The site on this target, a 3-hydroxyisobutyrate dehydrogenase-like beta-hydroxyacid dehydrogenase from Alphaproteobacteria, posed a mixed chemical problem. A binder had to cover a helical surface rich in glycine and alanine, with few side chains to grip, while accommodating lysines and polar loops. All structures and binding outcomes described here were computed, not measured.

Target sequence: MSKTIAILAPGAMGGAVARRLVEHGARVLTSLDGRSEATRKRAAEAGMVGADDNQIAGADIILSIVPPGEAVALAERLAALIVRRDKKPIVVDCNAVNVDTVQRIEEIIGSAQAPFVDGGIIGFPPQPGGKSPAFYVCGEHAKDVAVLKDFGLDVRIVEGPVGAASALKMSYAGIVKGLAGIGSAMVVAATKAGAADALRNELALSQPAILARLDFALPDMIPKA

Starting minibinder sequence: NKFQEILDWLNGVDDSNFDDEQKFVLGVHKFLFKIVSETMKDDFGMDEKDVNIIIKVLKKLLQ

Here is the predicted structure of the unmutated complex.
Amino acid sequence: MSKTIAILAPGAMGGAVARRLVEHGARVLTSLDGRSEATRKRAAEAGMVGADDNQIAGADIILSIVPPGEAVALAERLAALIVRRDKKPIVVDCNAVNVDTVQRIEEIIGSAQAPFVDGGIIGFPPQPGGKSPAFYVCGEHAKDVAVLKDFGLDVRIVEGPVGAASALKMSYAGIVKGLAGIGSAMVVAATKAGAADALRNELALSQPAILARLDFALPDMIPKA
Amino acid sequence: NKFQEILDWLNGVDDSNFDDEQKFVLGVHKFLFKIVSETMKDDFGMDEKDVNIIIKVLKKLLQ
Repeated sequence: MSKTIAILAPGAMGGAVARRLVEHGARVLTSLDGRSEATRKRAAEAGMVGADDNQIAGADIILSIVPPGEAVALAERLAALIVRRDKKPIVVDCNAVNVDTVQRIEEIIGSAQAPFVDGGIIGFPPQPGGKSPAFYVCGEHAKDVAVLKDFGLDVRIVEGPVGAASALKMSYAGIVKGLAGIGSAMVVAATKAGAADALRNELALSQPAILARLDFALPDMIPKA
Repeated sequence: NKFQEILDWLNGVDDSNFDDEQKFVLGVHKFLFKIVSETMKDDFGMDEKDVNIIIKVLKKLLQ
């Protein structure tokens, strides 16, 4: 079956995901109303089609990929577009929101009688020829979006209620960003004490994955003696 | 010590416009630097330049 996917918004992640979906044969819609020239160019380069509200509400799957602070407002807008339709899109929230927020979004989308999926994206925006970030999905309708695997997304079903995928993303972010912050402080302290080279050499031997994350987090923040 | 100075900065961050992830990441670092400040009695001779380097990293992680 052909699939029409709406992605809101065409930002860095949304545009990159759209590019990958288009490259693998999906039709991808977005809203360009009031968007900048740079955003319009990004959407066009990703192969996205600018669409009005009726076209977006008619998609098979709607992916919400927005700044987390905009996630609830977008859900309210989508619910208003969907409520009177006979055929309901599956709405997936892919944002870095907490459990209470995604459950609120589920209630909003459910008031429009649309199926809802709690999603979380772990990984960088996909580059051409590169790998997909992980799309973790959970909830009653999670299996219905597994079709996105056919269009090049690394979809992974999490056993659990709505909230589980968002909790996974948030806890993952806490671990990775917590390591980056405290690890940076330890590297700076070790550098001041004259131990930087020895510390990096030991991490290269015993904890190369940790060293790689610290180097990624600190490329512009090199400790000084 | 200088780890306490970093915690003091974290406690003073204005989070009124933070989204869920930003608030969570801020809370994680408040917790971690509280533990480090309370348990490590040696800041390895760090100075204000070192503190500012660490704060710059933390600012980036809170974006």

The 63-residue binder met the site mainly through its second and third helices and their connecting loop. Residues numbered above 63 belong to the target. Each mutant was made from the best design so far and compared with it, and substitutions were kept only where stated.

## His29Gln/Lys56Tyr

The predicted interface of His29Gln/Lys56Tyr was worse than that of the starting design. His29, in helix 2, had hydrogen-bonded to the backbone of target Lys177 and rested on Gly181, while Lys56 had no steady partner. The mutant could not be placed reliably, and neither substitution could be singled out.

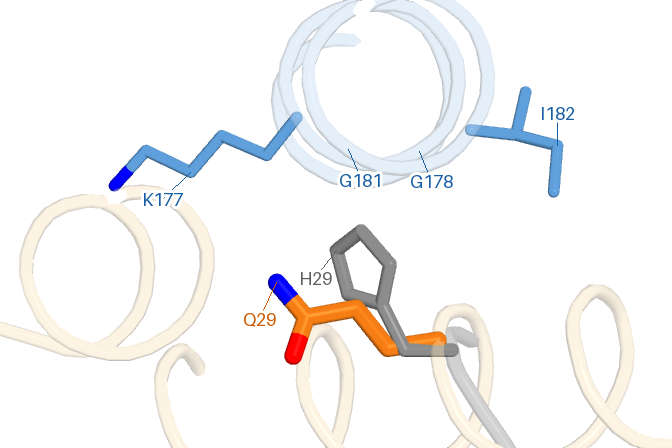
His29Gln near target Lys177 and Gly181, with the old side chain gray, the new one orange and target residues blue. The close-ups each come from a single predicted structure, whose polar contacts are dashed; the text counts only contacts that most of the models share.

## Lys56Val

Lys56Val brought a predicted loss in complex formation. No dependable binding arrangement emerged, which the contacts did not explain, since this helix 3 lysine had made no consistent contact with the target.

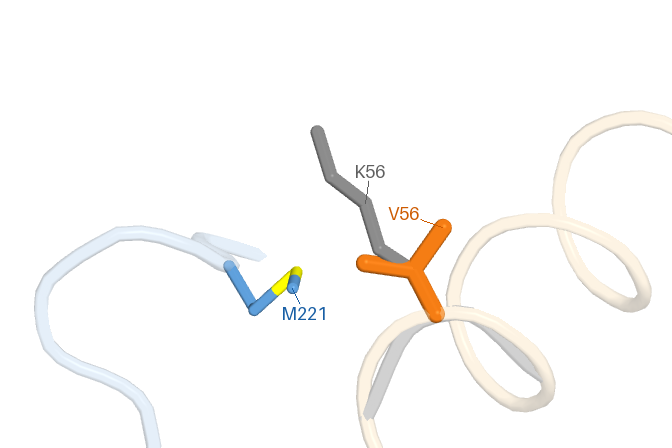
Lys56Val laid onto the earlier design's pose, near target Met221.

## Phe24Trp/Phe44Trp

Predicted affinity fell with Phe24Trp/Phe44Trp. Phe24 in helix 2 had lain against target Met170 and Gly174, and Phe44 in the loop against Ala189 and Ala193. Either larger ring may have fitted poorly, but the mutant's placement was too uncertain to tell.

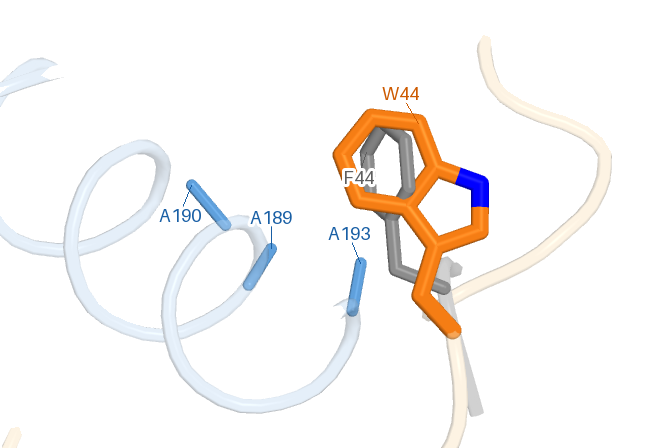
Phe44Trp beside target Ala189, Ala190 and Ala193.

## Ile55Lys/Leu61Asp

After Ile55Lys/Leu61Asp, the binder was expected to bind about as before. Position 55 in helix 3 had no steady partner in either form. Leu61 had touched target Lys177 and Ala180, whereas Asp61 kept only Lys177 and added a backbone hydrogen bond to it. Binder Glu21 also gained a salt bridge to Lys169, so polar gains may have offset lost packing.

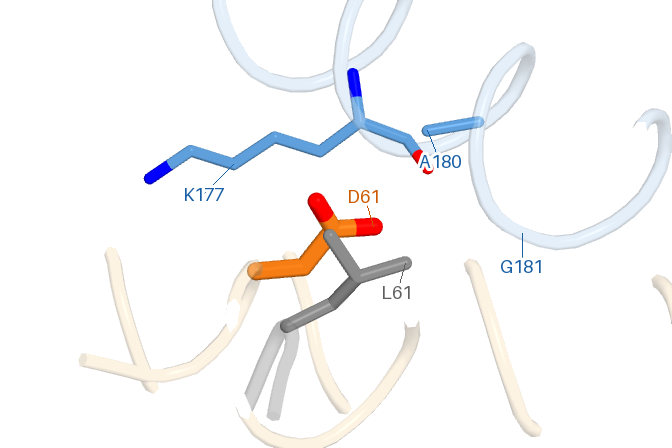
Leu61Asp beside target Lys177, Ala180 and Gly181.

## Phe3Trp/Glu21Tyr

The Phe3Trp/Glu21Tyr mutant was predicted to outperform the starting design, and both substitutions were kept. In helix 1, Trp3 retained the contact with target Met186 and added Ala185 and Ala189. In helix 2, Tyr21 gave up Met170 and the Lys177 salt bridge, kept Ala96, and reached Pro68 and Ala173. Broader nonpolar coverage probably helped, although the two contributions could not be separated.

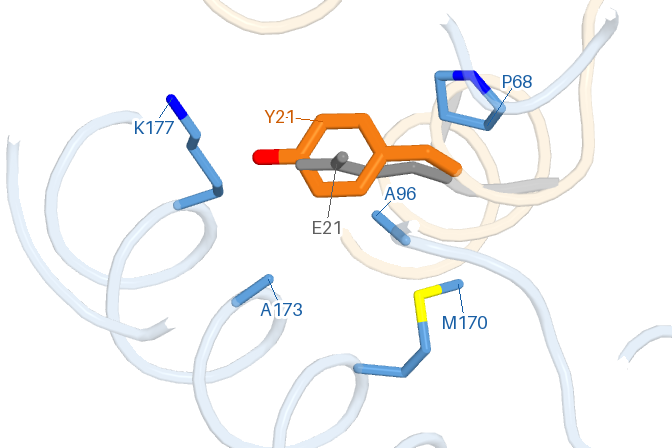
Glu21Tyr among target Pro68, Ala96, Met170, Ala173 and Lys177.

## Phe33Ile/Ile54Val

The modelled interface of Phe33Ile/Ile54Val was far worse than that of the best design so far. Phe33 in helix 2 had covered target Ile182 and Ala185, and Ile54 in helix 3 had covered Ala185 and Val188. Shrinking both plausibly left this patch underfilled, and no reliable complex was obtained.

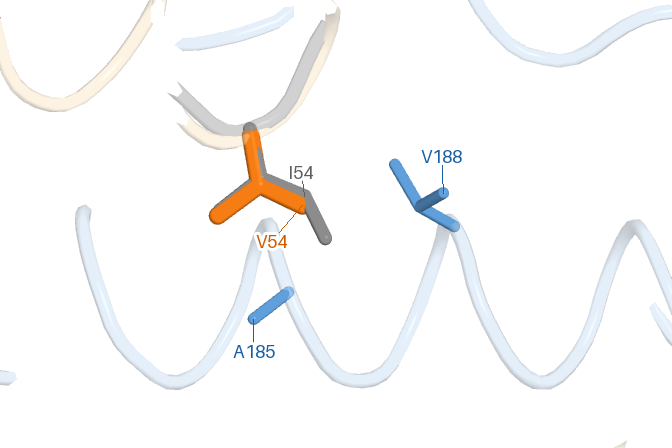
Ile54Val beside target Ala185 and Val188.

## Trp3His/Ile54Val

Trp3His/Ile54Val caused a large predicted loss in binding. Trp3 and Ile54 had converged on target Ala185, and their smaller replacements left the binder without a trustworthy position. Reduced hydrophobic coverage was a likely cause, but Ile54Val was never tested alone.

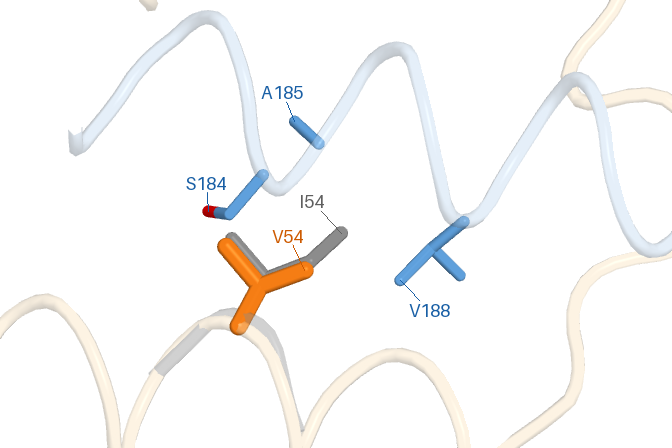
Ile54Val beside target Ser184, Ala185 and Val188.

## Phe44Trp/Asp47Leu

Computed affinity dropped with Phe44Trp/Asp47Leu. In the loop, Trp44 added target Ala190 to its alanine contacts, while Leu47 lost the salt bridge to Lys192, which paired with binder Asp50 instead. The extra ring surface apparently brought too little benefit, or was itself unfavorable.

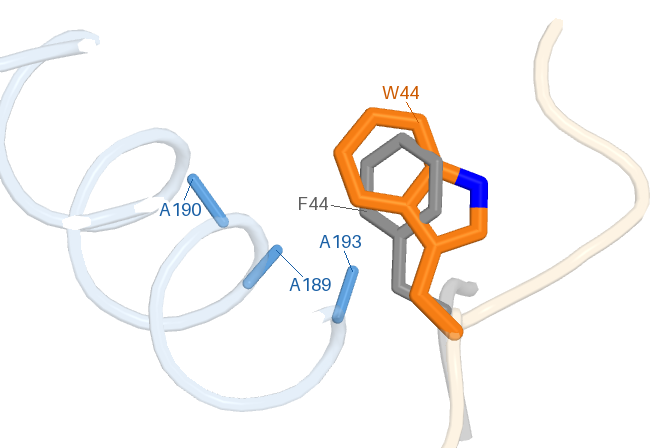
Phe44Trp near target Ala189, Ala190 and Ala193.

## His29Leu/Phe44Gly

After His29Leu/Phe44Gly, the binder was predicted to bind more tightly, and both substitutions were carried forward. Leu29 lost the hydrogen bond to the target Lys177 backbone and only brushed Lys177 and Gly181. Gly44 gave up Ala189 and Ala193. Elsewhere, binder Tyr21 gained contact with Lys177, Phe33 reached Gly181 and Asp50 paired with Lys192, suggesting that less bulk let other residues settle better.

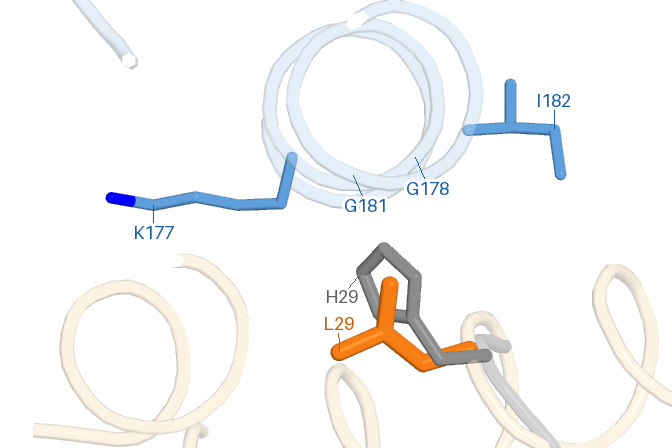
His29Leu beside target Lys177, Gly178, Gly181 and Ile182.

## Leu29Phe

The Leu29Phe mutant was predicted to perform on par with the best design so far. The ring lay more fully against target Lys177, and binder Met46 and Leu58 gained packing, yet the additional contact brought no evident advantage.

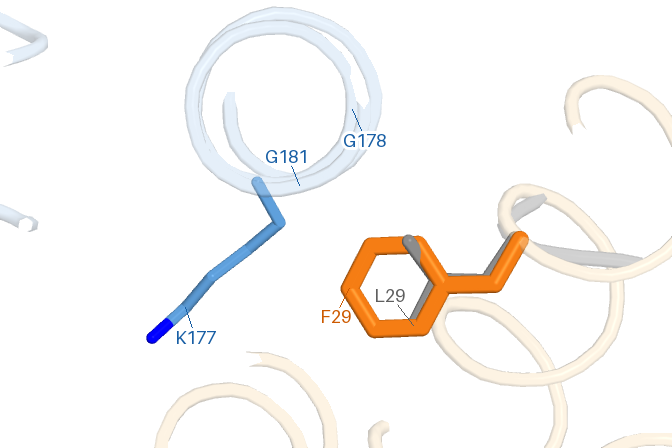
Leu29Phe beside target Lys177, Gly178 and Gly181.

## Phe33Val

The computed interface of Phe33Val was far worse than that of the best design so far. Phe33 had spanned target Gly181, Ile182 and Ala185, whereas valine made no lasting contact. A surface with such small residues probably required the binder to supply the reach.

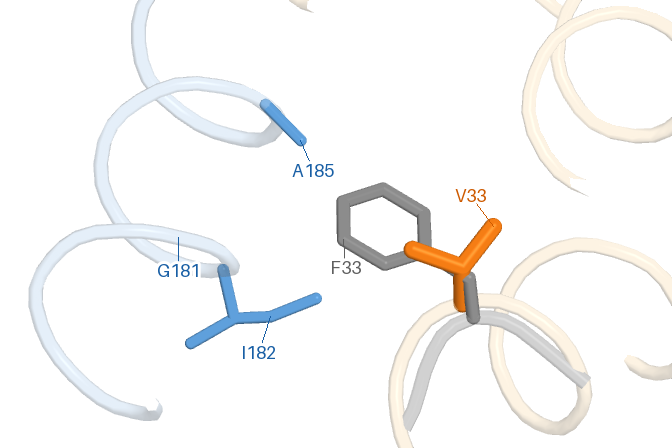
Phe33Val opposite target Gly181, Ile182 and Ala185.

## Met46Phe/Asp50Lys

The predicted consequence of Met46Phe/Asp50Lys was a large loss in complex formation. Loop residue Met46 had only grazed target Lys192, while Asp50 in helix 3 had formed a salt bridge with it and touched Val188. Charge repulsion was a plausible cause, though the mutant's placement was uncertain and the new ring may have contributed.

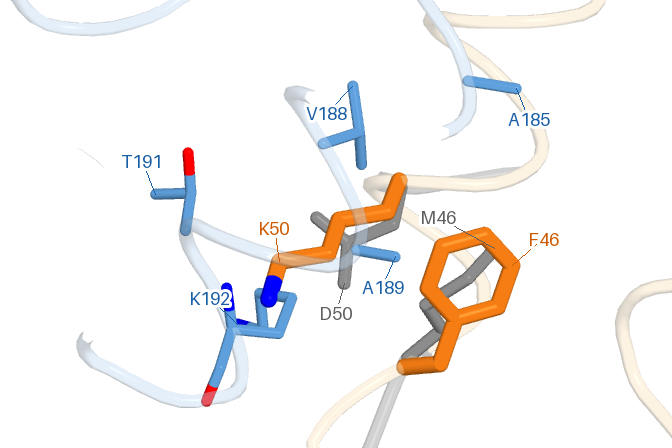
Met46Phe/Asp50Lys laid onto the earlier design's pose, near target Val188, Ala189 and Lys192.

## Asp20Ser

Predicted affinity fell sharply with Asp20Ser. At the start of helix 2, Asp20 had nestled against target Val97 and Asn98, hydrogen-bonding to Asn98, its backbone and Thr101. Serine only skimmed Asn98 and Thr101, presumably because its short hydroxyl side chain could not replace the carboxylate's network.

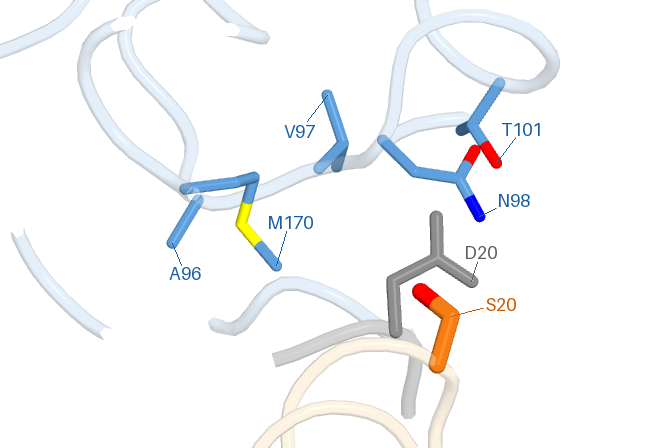
Asp20Ser beside target Val97, Asn98 and Thr101.

## Asp19Ser/Tyr21Glu

After Asp19Ser/Tyr21Glu, binding was expected to remain about the same. Loop residue Ser19 kept target Pro68 but lost Gly69. Glu21 replaced the ring's packing with salt bridges to Lys169 and Lys177 and a backbone hydrogen bond to Ala96, while still touching Ala96 and Ala173. This region appeared to accept either aromatic or acidic chemistry.

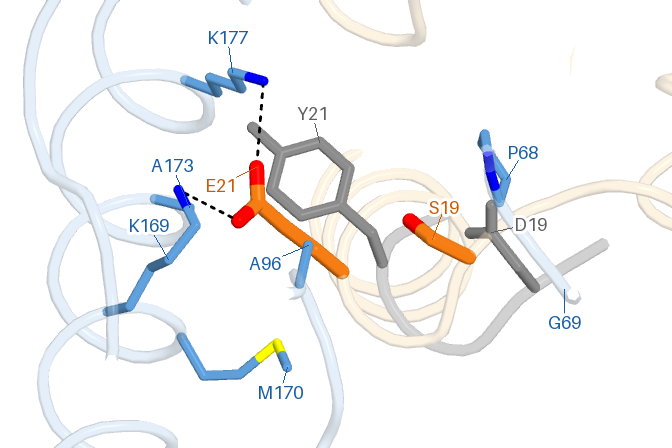
Asp19Ser/Tyr21Glu among target Pro68, Gly69, Ala96, Lys169 and Lys177.

## Met40Val/Leu61Lys

The Met40Val/Leu61Lys mutant was predicted to perform far worse than the best design so far. In the loop, Val40 lost methionine's contact with target Met186. Lys61 still touched Ala180 but brought a positive charge close to Lys177, where aspartate had been tolerated. Lost packing, repulsion or both could have been responsible.

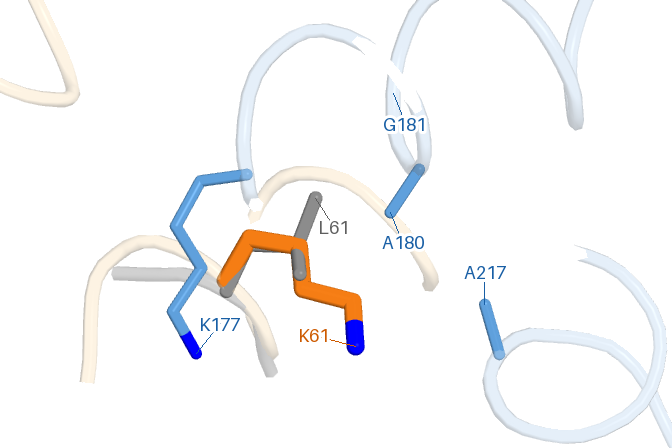
Leu61Lys beside target Lys177 and Ala180.

## Gly45Trp/Leu58Ser

The predicted interface of Gly45Trp/Leu58Ser was worse than that of the best design so far. Trp45 extended a faint loop contact with target Lys192 into packing against Ala189 and Lys192, while Ser58 in helix 3 lost a light touch on Gly181. Binder Trp3 lost Met186, and Leu32 and Phe33 lost Ile182, so central losses may have outweighed the peripheral gain.

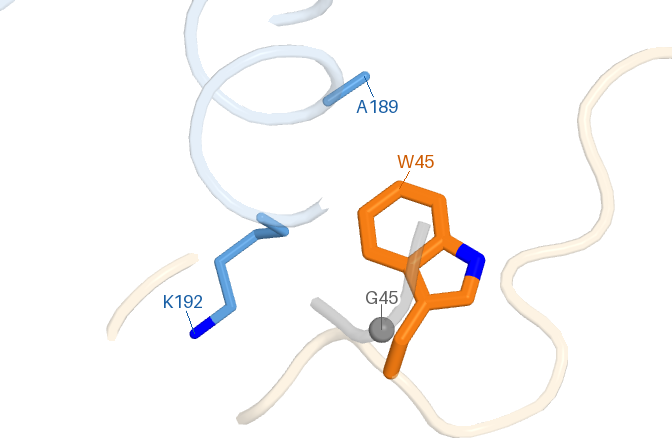
Gly45Trp beside target Ala189 and Lys192.

## Leu32Ile

Computed affinity rose with Leu32Ile, which was kept. Both isomers in helix 2 lay against target Gly178 and Ile182, so the local contacts did not explain the gain. The altered branching may have shifted the binder: Met46 reached Val188 and Lys56 formed a salt bridge with Asp220, although other residues lost packing against Ile182 and Met186.

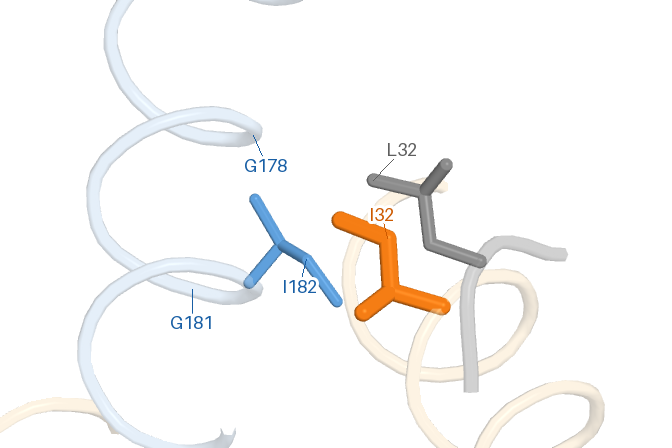
Leu32Ile beside target Gly178, Gly181 and Ile182.

## Val25Gln/Leu58Ser

After Val25Gln/Leu58Ser, the binder was predicted to bind far more loosely. Gln25 in helix 2 touched target Lys177 as valine had, and Ser58 again lost Gly181. Binder Met40 left Met186, and the Lys56 salt bridge disappeared. Polar replacements may have disturbed packing between the binder's helices, but neither was tested alone.

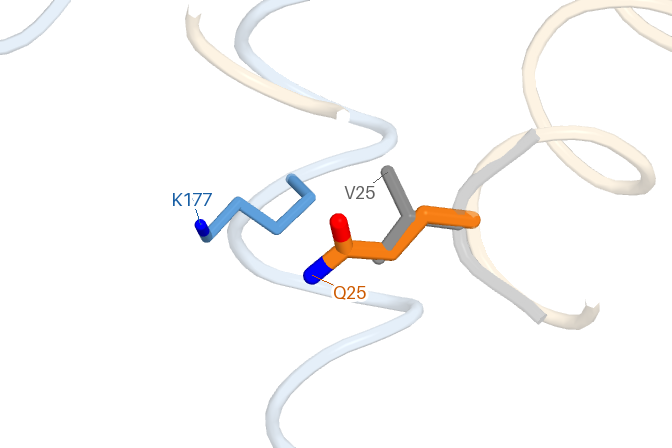
Val25Gln beside target Lys177.

## The resulting design and the target's preferences

The best design overall carried Phe3Trp/Glu21Tyr/His29Leu/Leu32Ile/Phe44Gly. It was predicted to bind far better than the starting design, with a confidently modelled interface.

Final sequence: NKWQEILDWLNGVDDSNFDDYQKFVLGVLKFIFKIVSETMKDDGGMDEKDVNIIIKVLKKLLQ

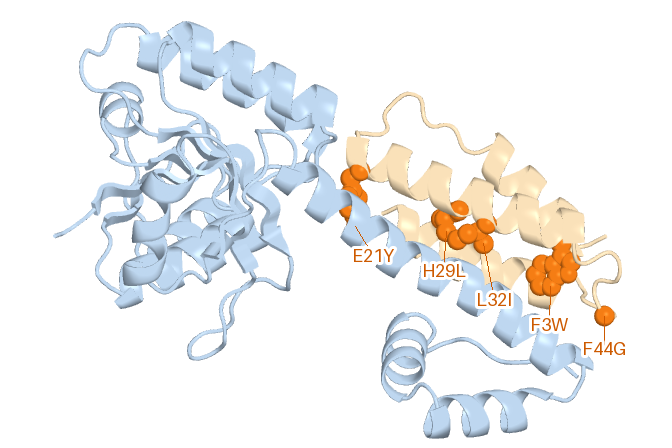
The final complex, with the target pale blue, the binder pale orange and side chains that differ from the start as orange spheres.

The predictions favored a hydrophobic face along the target from Met170 to Val188. Binder position 33 called for a large side chain such as phenylalanine, and position 32 for isoleucine over leucine. Trp3, Phe24, Met40 and Ile54 also carried this face, although their support came from paired substitutions. Polar anchors flanked it, with Asp20 at target Asn98 and Thr101 and Asp50 at Lys192. The final model also paired binder Asp47 with Lys224 and Lys56 with Asp220. Position 21 accepted tyrosine or glutamate, and position 29 leucine or phenylalanine.

The predictions argued against shortening Asp20 or Phe33. Less directly, they disfavored lysine beside target Lys177 or Lys192, serine at binder position 58, and tryptophan at loop positions 44 or 45.